Side-chain edits in a minibinder against an Acinetobacter CENP-V/GFA domain-containing protein

Target sequence: MRANQQKIQFTGACLCGAISFQFHLTKIKMMYRCYCSLCRKQSGAASNASTFVQTESFQWQHGQSLIQTYIKDTGFNSSFCRQCGSPVPNALTINPKVMWIPLGLIQEDFSPEAELNFCVNSKASWAETHQKLSEFDELPNMIELTHYFEINQ

Starting binder, 89 residues: SVYEELRRHIRYAKIVIEVLKERGYSQNVIEMFEAILELMESYDADPEIPDEDIKLIGEIFIHFRGMLYLKLKAEGKEDIVEEIERRIN

Folding the sequences together gives this model.
Amino acid sequence: MRANQQKIQFTGACLCGAISFQFHLTKIKMMYRCYCSLCRKQSGAASNASTFVQTESFQWQHGQSLIQTYIKDTGFNSSFCRQCGSPVPNALTINPKVMWIPLGLIQEDFSPEAELNFCVNSKASWAETHQKLSEFDELPNMIELTHYFEINQ
Amino acid sequence: SVYEELRRHIRYAKIVIEVLKERGYSQNVIEMFEAILELMESYDADPEIPDEDIKLIGEIFIHFRGMLYLKLKAEGKEDIVEEIERRIN
Repeated sequence: MRANQQKIQFTGACLCGAISFQFHLTKIKMMYRCYCSLCRKQSGAASNASTFVQTESFQWQHGQSLIQTYIKDTGFNSSFCRQCGSPVPNALTINPKVMWIPLGLIQEDFSPEAELNFCVNSKASWAETHQKLSEFDELPNMIELTHYFEINQ
Repeated sequence: SVYEELRRHIRYAKIVIEVLKERGYSQNVIEMFEAILELMESYDADPEIPDEDIKLIGEIFIHFRGMLYLKLKAEGKEDIVEEIERRIN
């Protein structure tokens, strides 16, 4: 039995909006996180949060000329918008038929069905907290927020 | 067919894992390939997986095997790469 394979369009843009892209996929089924130190430094977070698509299903819409790529001596690369710094998609060096997509740039809502977690032995100690003290539906006011970080304003 | 390629990648992933275990290489890397293998096997068993997803998981395996080879060569462990390739062929 063949499932219904209707493809839909996903779109994404960097923080400043100057770089935009689209790709076509039935569904974003898989995501992954990589906890290695290079991925932490690229994202500024505990891990990246990403998916892969076939490069042939991906198109740049605007601003491709604003993409700057940093290449570390080891071959690790990081493509980003030179105006706002957002990490942006790039084709994988070893297999350029695969496009890396940072999930945070995708504009449409989606729910991945599964998650792969790479390099978990390299997790930063702060990647998971042992206690969750407060949850807010929205950002608290500045006075309330500064009390949590012991910042006097 | 896309399933034929997937089953080939499954066989190759098993070989990669087997050689890494025999040589006592990084457990972190072994576990990564075991997770990819498990996913490929689950796709092989599910007739509802779209062909594009089957192709994609195979390309992801190719990517991570290539990264493994670059890392092994940089560490002076090309003998591990050679053994993997010998068993694949």

The site on the target includes strand residues Met30, Phe52 to Gln54, Val98 and Leu116 to Phe118, loops around Lys29 and Asn95, and a helical stretch from Val120 to Ser122. All structures and binding effects described here are computed, and none is measured. Every edit is to the binder, and each trial is built on and compared with the best design so far, called the incumbent. The first incumbent is the starting binder, which has no reliable placement on the target.

Trial 1 combines Pro47→Val, in a loop, with Leu70→Arg, in helix 3; neither original residue has a defined target contact. The pair is predicted to be harmful. The binder's position stays uncertain, so contacts cannot explain the decline, and both edits are dropped.

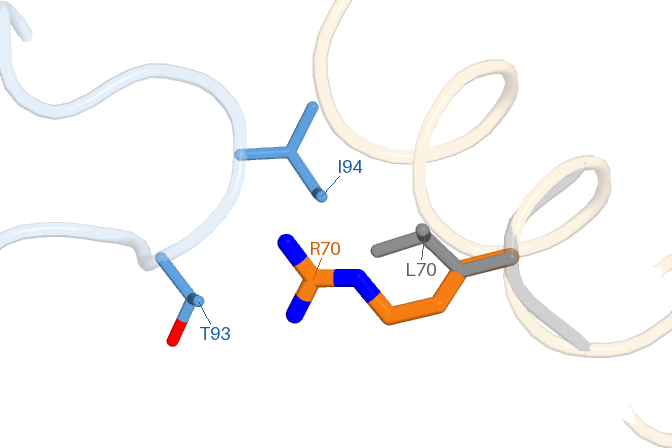
Leu70→Arg near target Thr93 and Ile94, with the old binder laid onto the new pose, the old side chain gray, the new one orange and target residues blue. These views use one predicted model apiece and draw its polar contacts as dashes; the text goes by what most predictions agree on, which may be fewer bonds.

Trial 2 tests Leu70→His alone, again on the unplaced starting binder. Computed binding goes down. Exchanging the aliphatic side chain for a polar ring yields no dependable pose from which to read a cause, and Leu70 stays.

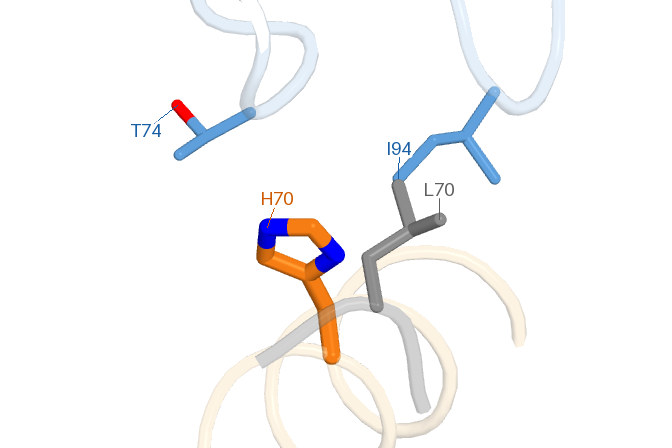
Leu70→His with target Thr74 and Ile94.

Trial 3 enlarges hydrophobic side chains with Ala35→Leu in helix 2 and Leu56→Phe in helix 3, neither position having an assignable partner. Together they are predicted to be harmful. The added bulk does not settle the binder, and the starting sequence is kept.

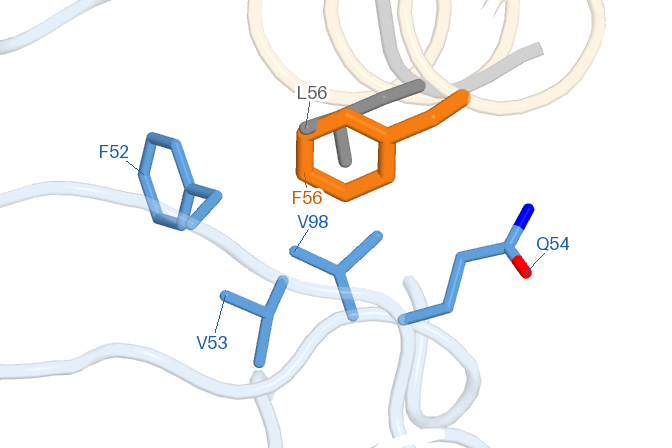
Leu56→Phe with target Phe52, Val53, Gln54 and Val98.

Trial 4 makes Asn28→Phe in helix 2, Pro50→Lys in the loop before helix 3, Leu56→Phe and Leu70→Ala, all at positions without established contacts. Computed binding falls. Placement remains unresolved, no single edit can be blamed, and the set is discarded.

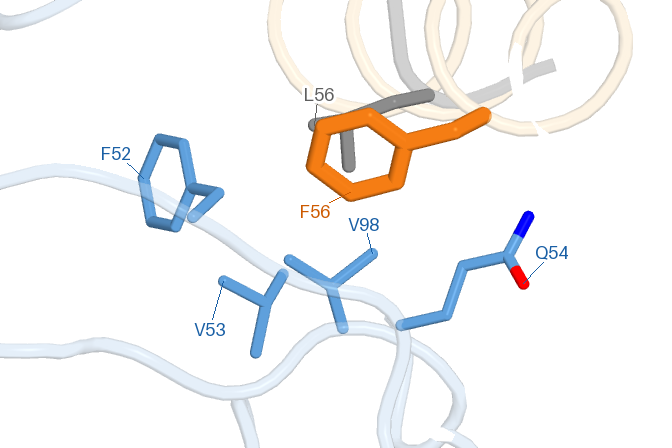
Leu56→Phe in trial 4, with target Phe52, Val53, Gln54 and Val98.

Trial 5 introduces acids through Asn28→Asp and Pro50→Glu, replacing residues with no known partners. Computed binding goes up, and this design becomes the incumbent. The binder now has a defined position: Asp28 lies against target Cys119 and hydrogen-bonds to target Asn121 and Ser122, while Glu50 forms a salt bridge with target Lys29. A short carboxylate suits the hydrogen-bond donors at the start of a helix, which may help fix the pose, though the edits' separate contributions are unknown.

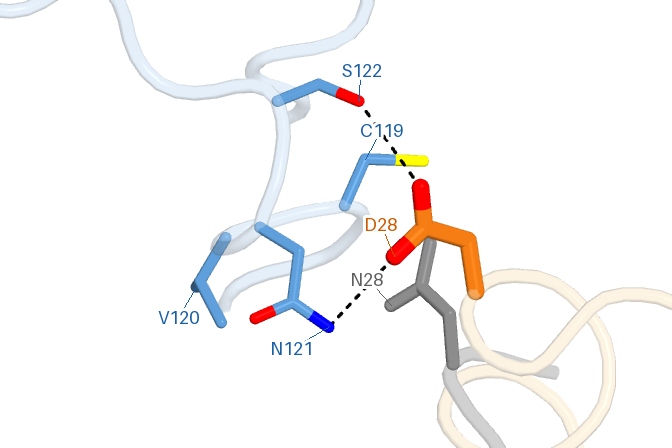
Asn28→Asp with target Cys119, Val120, Asn121 and Ser122.

Trial 6 is Asp53→Tyr in helix 3, where the aspartate rests against target Lys29 and forms a salt bridge with it. The edit is predicted to be helpful and is carried forward. Tyr53 lies along that lysine and hydrogen-bonds to the backbone of target Lys27. Binder Glu50 trades its own salt bridge for a hydrogen bond to target Thr26, binder Ile49 meets target Lys29, and binder His63 bonds to the backbone of target Asn95. Covering the lysine's hydrocarbon stem while engaging nearby backbone appears to be worth more here than pairing with its charge.

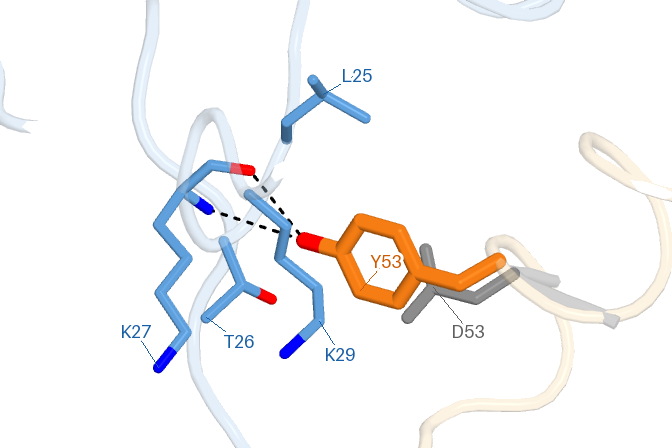
Asp53→Tyr with target Leu25, Thr26, Lys27 and Lys29.

Trial 7 pairs Leu39→Ile in helix 2 with Glu59→Thr in helix 3. The leucine contacts target Met30, and the glutamate makes side-chain and backbone hydrogen bonds to target Asn95. Computed binding drops steeply, and the incumbent stands. The binder can no longer be placed reliably. Both replacements are β-branched and less suited to a helix, and threonine lacks the carboxylate, but which change matters is unresolved.

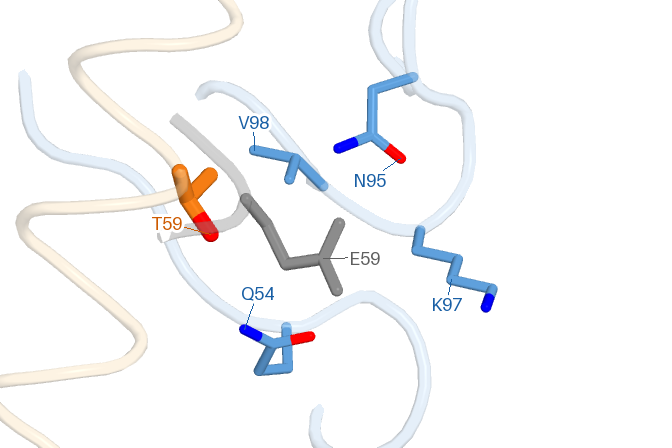
Glu59→Thr with target Gln54, Asn95, Lys97 and Val98.

Trial 8 makes Ala35→Gln and, in helix 3, Ile60→Val. The alanine only grazes target Leu116 and Phe118, and the isoleucine sits against target Phe52. The combination is predicted to be helpful, and both edits are retained. Gln35 reaches target Asn117 and hydrogen-bonds to its backbone, while Val60 keeps the contact with target Phe52. Binder Ile36 gains contact with target Phe118, although binder His63 leaves target Asn95. An amide is a natural partner for exposed strand backbone and may explain the gain, but this trial cannot separate it from the valine.

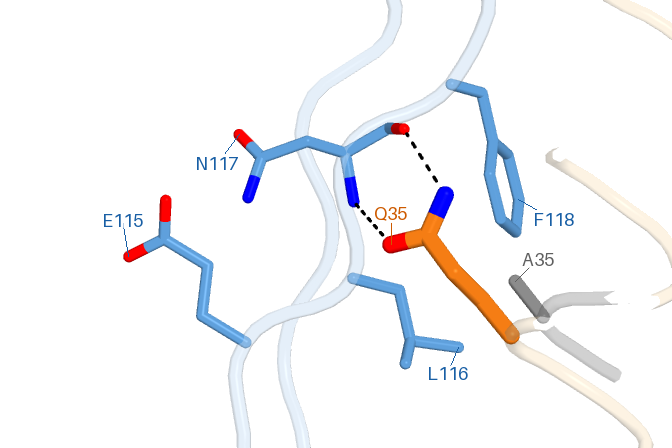
Ala35→Gln with target Glu115, Leu116, Asn117 and Phe118.

Trial 9 shortens helix 3 side chains with Glu52→Ser and Glu59→Asp. Binder Glu52 has a salt bridge to target Lys7 and a hydrogen bond to target Ser57, and Glu59 bonds to target Asn95. The pair is predicted to be harmless, with computed binding about level, and is not adopted. Ser52 makes a backbone hydrogen bond with target Gln54, and Asp59 preserves the bonds to target Asn95. The salt bridge seems dispensable, or else its loss is offset.

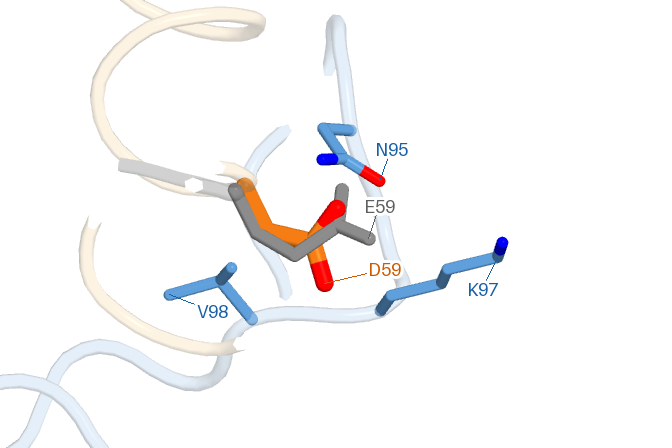
Glu59→Asp with target Asn95, Lys97 and Val98.

Trial 10 repeats Glu52→Ser and Glu59→Asp and adds Glu48→Tyr in the loop and Lys55→Glu in helix 3. Glu48 only brushes target Arg2 and Ala3, and Lys55 has marginal contact with target Gln54. Computed binding rises, and all four edits enter the incumbent. Glu55 hydrogen-bonds to target Gln54, Ser52 again makes its backbone bond there, and Asp59 both bonds to and nestles against target Asn95. Tyr48 finds no lasting partner. Comparison with trial 9 points to the added edits, perhaps because Glu55 can accept a hydrogen bond from the glutamine amide, though an indirect effect of Tyr48 is possible.

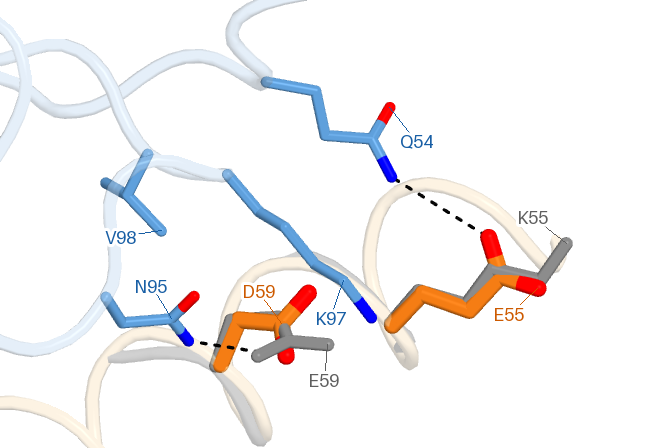
Glu59→Asp and Lys55→Glu with target Gln54, Asn95, Lys97 and Val98.

Trial 11 tests Asp28→Glu with Glu50→Gln. Asp28 fits against target Cys119 and Asn121, hydrogen-bonding to Ser122 and to Asn121, backbone included; Glu50 touches target Gln5 and bonds to target Thr26. These edits are predicted to be very harmful and are rejected. The complex loses its defined pose. Position 28 keeps its charge, so the extra methylene may misplace the carboxylate, but neutralizing position 50 could also be responsible.

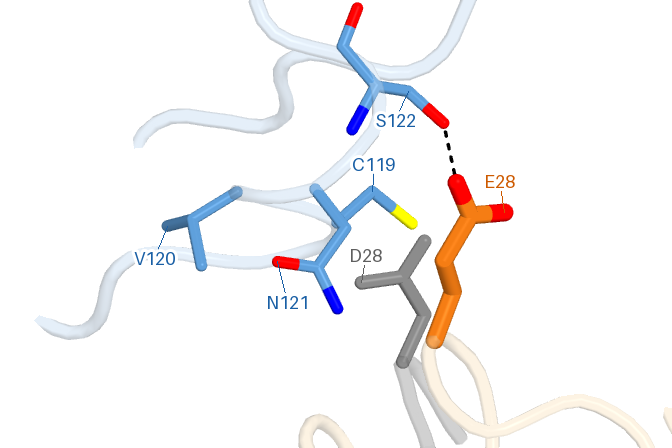
Asp28→Glu with target Cys119, Val120, Asn121 and Ser122.

Trial 12 combines Asp28→Asn, Leu39→Glu, Glu50→Thr and Ser52→Ala, at positions that engage target Asn121, Met30, Thr26 and Gln54, respectively. Computed binding goes down sharply, leaving the incumbent in place. Asn28 and Ala52 preserve their predecessors' contacts, Glu39 still meets target Met30 and adds a hydrogen bond to target Tyr32, and Thr50 loses the bond to target Thr26. So modest a change in contacts does not account for the size of the fall. Removing charge at positions 28 and 50, or placing it beside a methionine, may contribute.

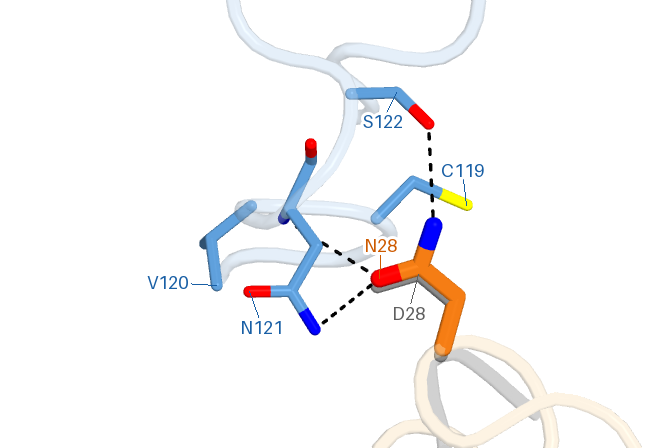
Asp28→Asn with target Cys119, Val120, Asn121 and Ser122.

Trial 13 makes Asp28→Ser, Leu39→Phe, Val60→Thr and, in helix 3, His63→Val. Asp28 and Leu39 have the partners already described, Val60 contacts target Phe52 and Val98, and His63 contacts target Leu92 and Ile94. The set is predicted to be severely harmful and is not kept. Ser28 makes none of the aspartate's hydrogen bonds, Thr60 loses target Val98, and binder Gln35 loses its bond to the target backbone. Phe39 adds target Ala114, and Val63 shifts to target Phe52, Leu92 and Val98. The new nonpolar contacts apparently fail to compensate, although the cost cannot be assigned to one edit.

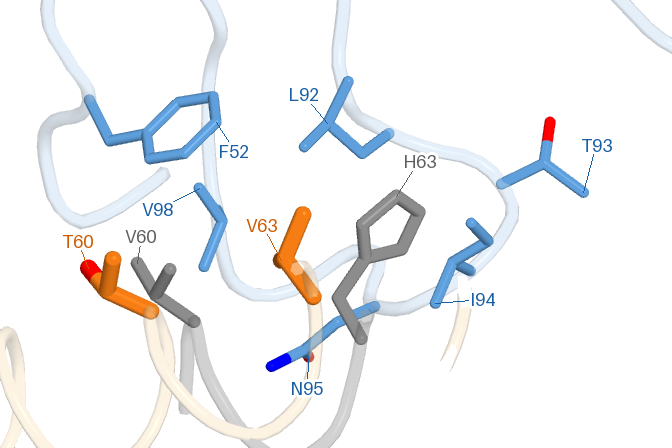
His63→Val and Val60→Thr with target Phe52, Leu92, Ile94, Asn95 and Val98.

Trial 14 is the single reversion Gln35→Ala. The glutamine lies against target Leu116 and Phe118 and bonds to the backbone of target Asn117. Computed binding goes down, so Gln35 stays. Alanine still touches both hydrophobic residues but cannot make the hydrogen bond. This isolates a benefit of the glutamine and suggests that the backbone bond is its source.

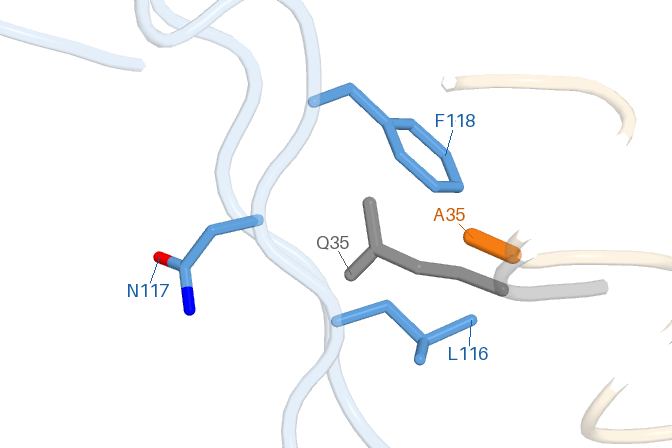
Gln35→Ala with target Leu116, Asn117 and Phe118.

Trial 15 pairs Asp28→Met with Ile36→Val, both in helix 2, where the aspartate bonds to target Asn121 and Ser122 and the isoleucine rests on target Phe118. The prediction is strongly harmful, and both edits are dropped. Met28 retains only the contact with target Cys119, and Val36 scarcely reaches target Phe118. Binder Asp51 gains a salt bridge to target Arg2, but binder Ser52 and Glu55 lose their bonds to target Gln54. Weakening neighboring anchors together probably lets the binder shift.

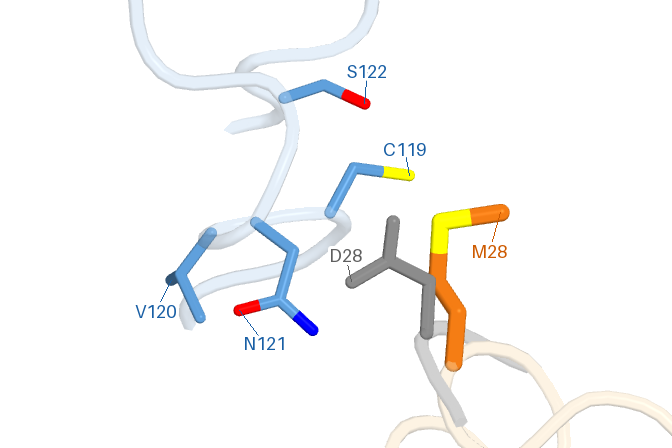
Asp28→Met with target Cys119, Val120, Asn121 and Ser122.

The best design overall comes from trial 10 and carries the edits of trials 5, 6, 8 and 10. It has a well-defined modelled interface and is predicted to bind far better than the starting binder.

Final binder: SVYEELRRHIRYAKIVIEVLKERGYSQDVIEMFEQILELMESYDADPYIEDSYIELIGDVFIHFRGMLYLKLKAEGKEDIVEEIERRIN

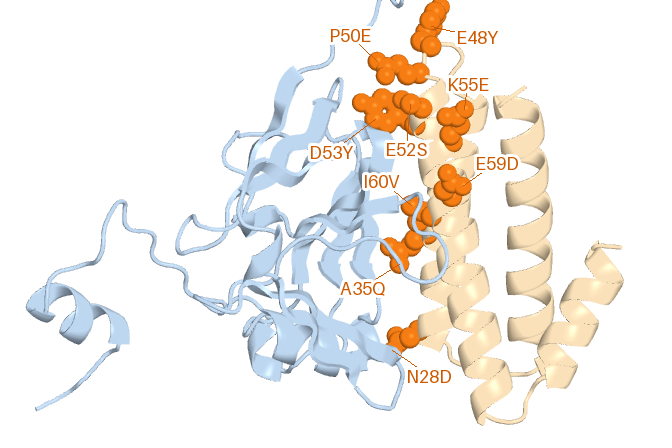
The final complex, with the target pale blue, the binder pale orange and side chains that differ from the start as orange spheres.

The predictions favor a binder that combines hydrophobic contact with precisely placed polar groups. On helix 2, they favor a short acid at position 28 for target Asn121 and Ser122, and a glutamine at 35 for the backbone of target Asn117. Nonpolar binder Met32 and Ile36 cover target Phe118, and binder Leu39 covers target Met30. Target Lys29 is best served by side chains lying along it, namely binder Tyr43, Ile49 and Tyr53, with Tyr53 also bonding to the nearby backbone and binder Glu50 to target Thr26.

On helix 3, binder Leu56, Val60 and Phe64 supply a hydrophobic face for target Phe52 and its neighbors, and binder His63 and Met67 meet target Ile94. The predictions favor flanking this face with hydrogen bonds, from binder Ser52 and Glu55 to target Gln54 and from an acid at position 59 to target Asn95. They argue against alanine at 35, and against replacing Asp28, Leu39 or Glu50 in the final design, though those positions were only changed alongside others. Salt bridges to target Lys7 and Lys29 appear expendable, and added hydrophobic contact is not expected to make up for lost polar anchors.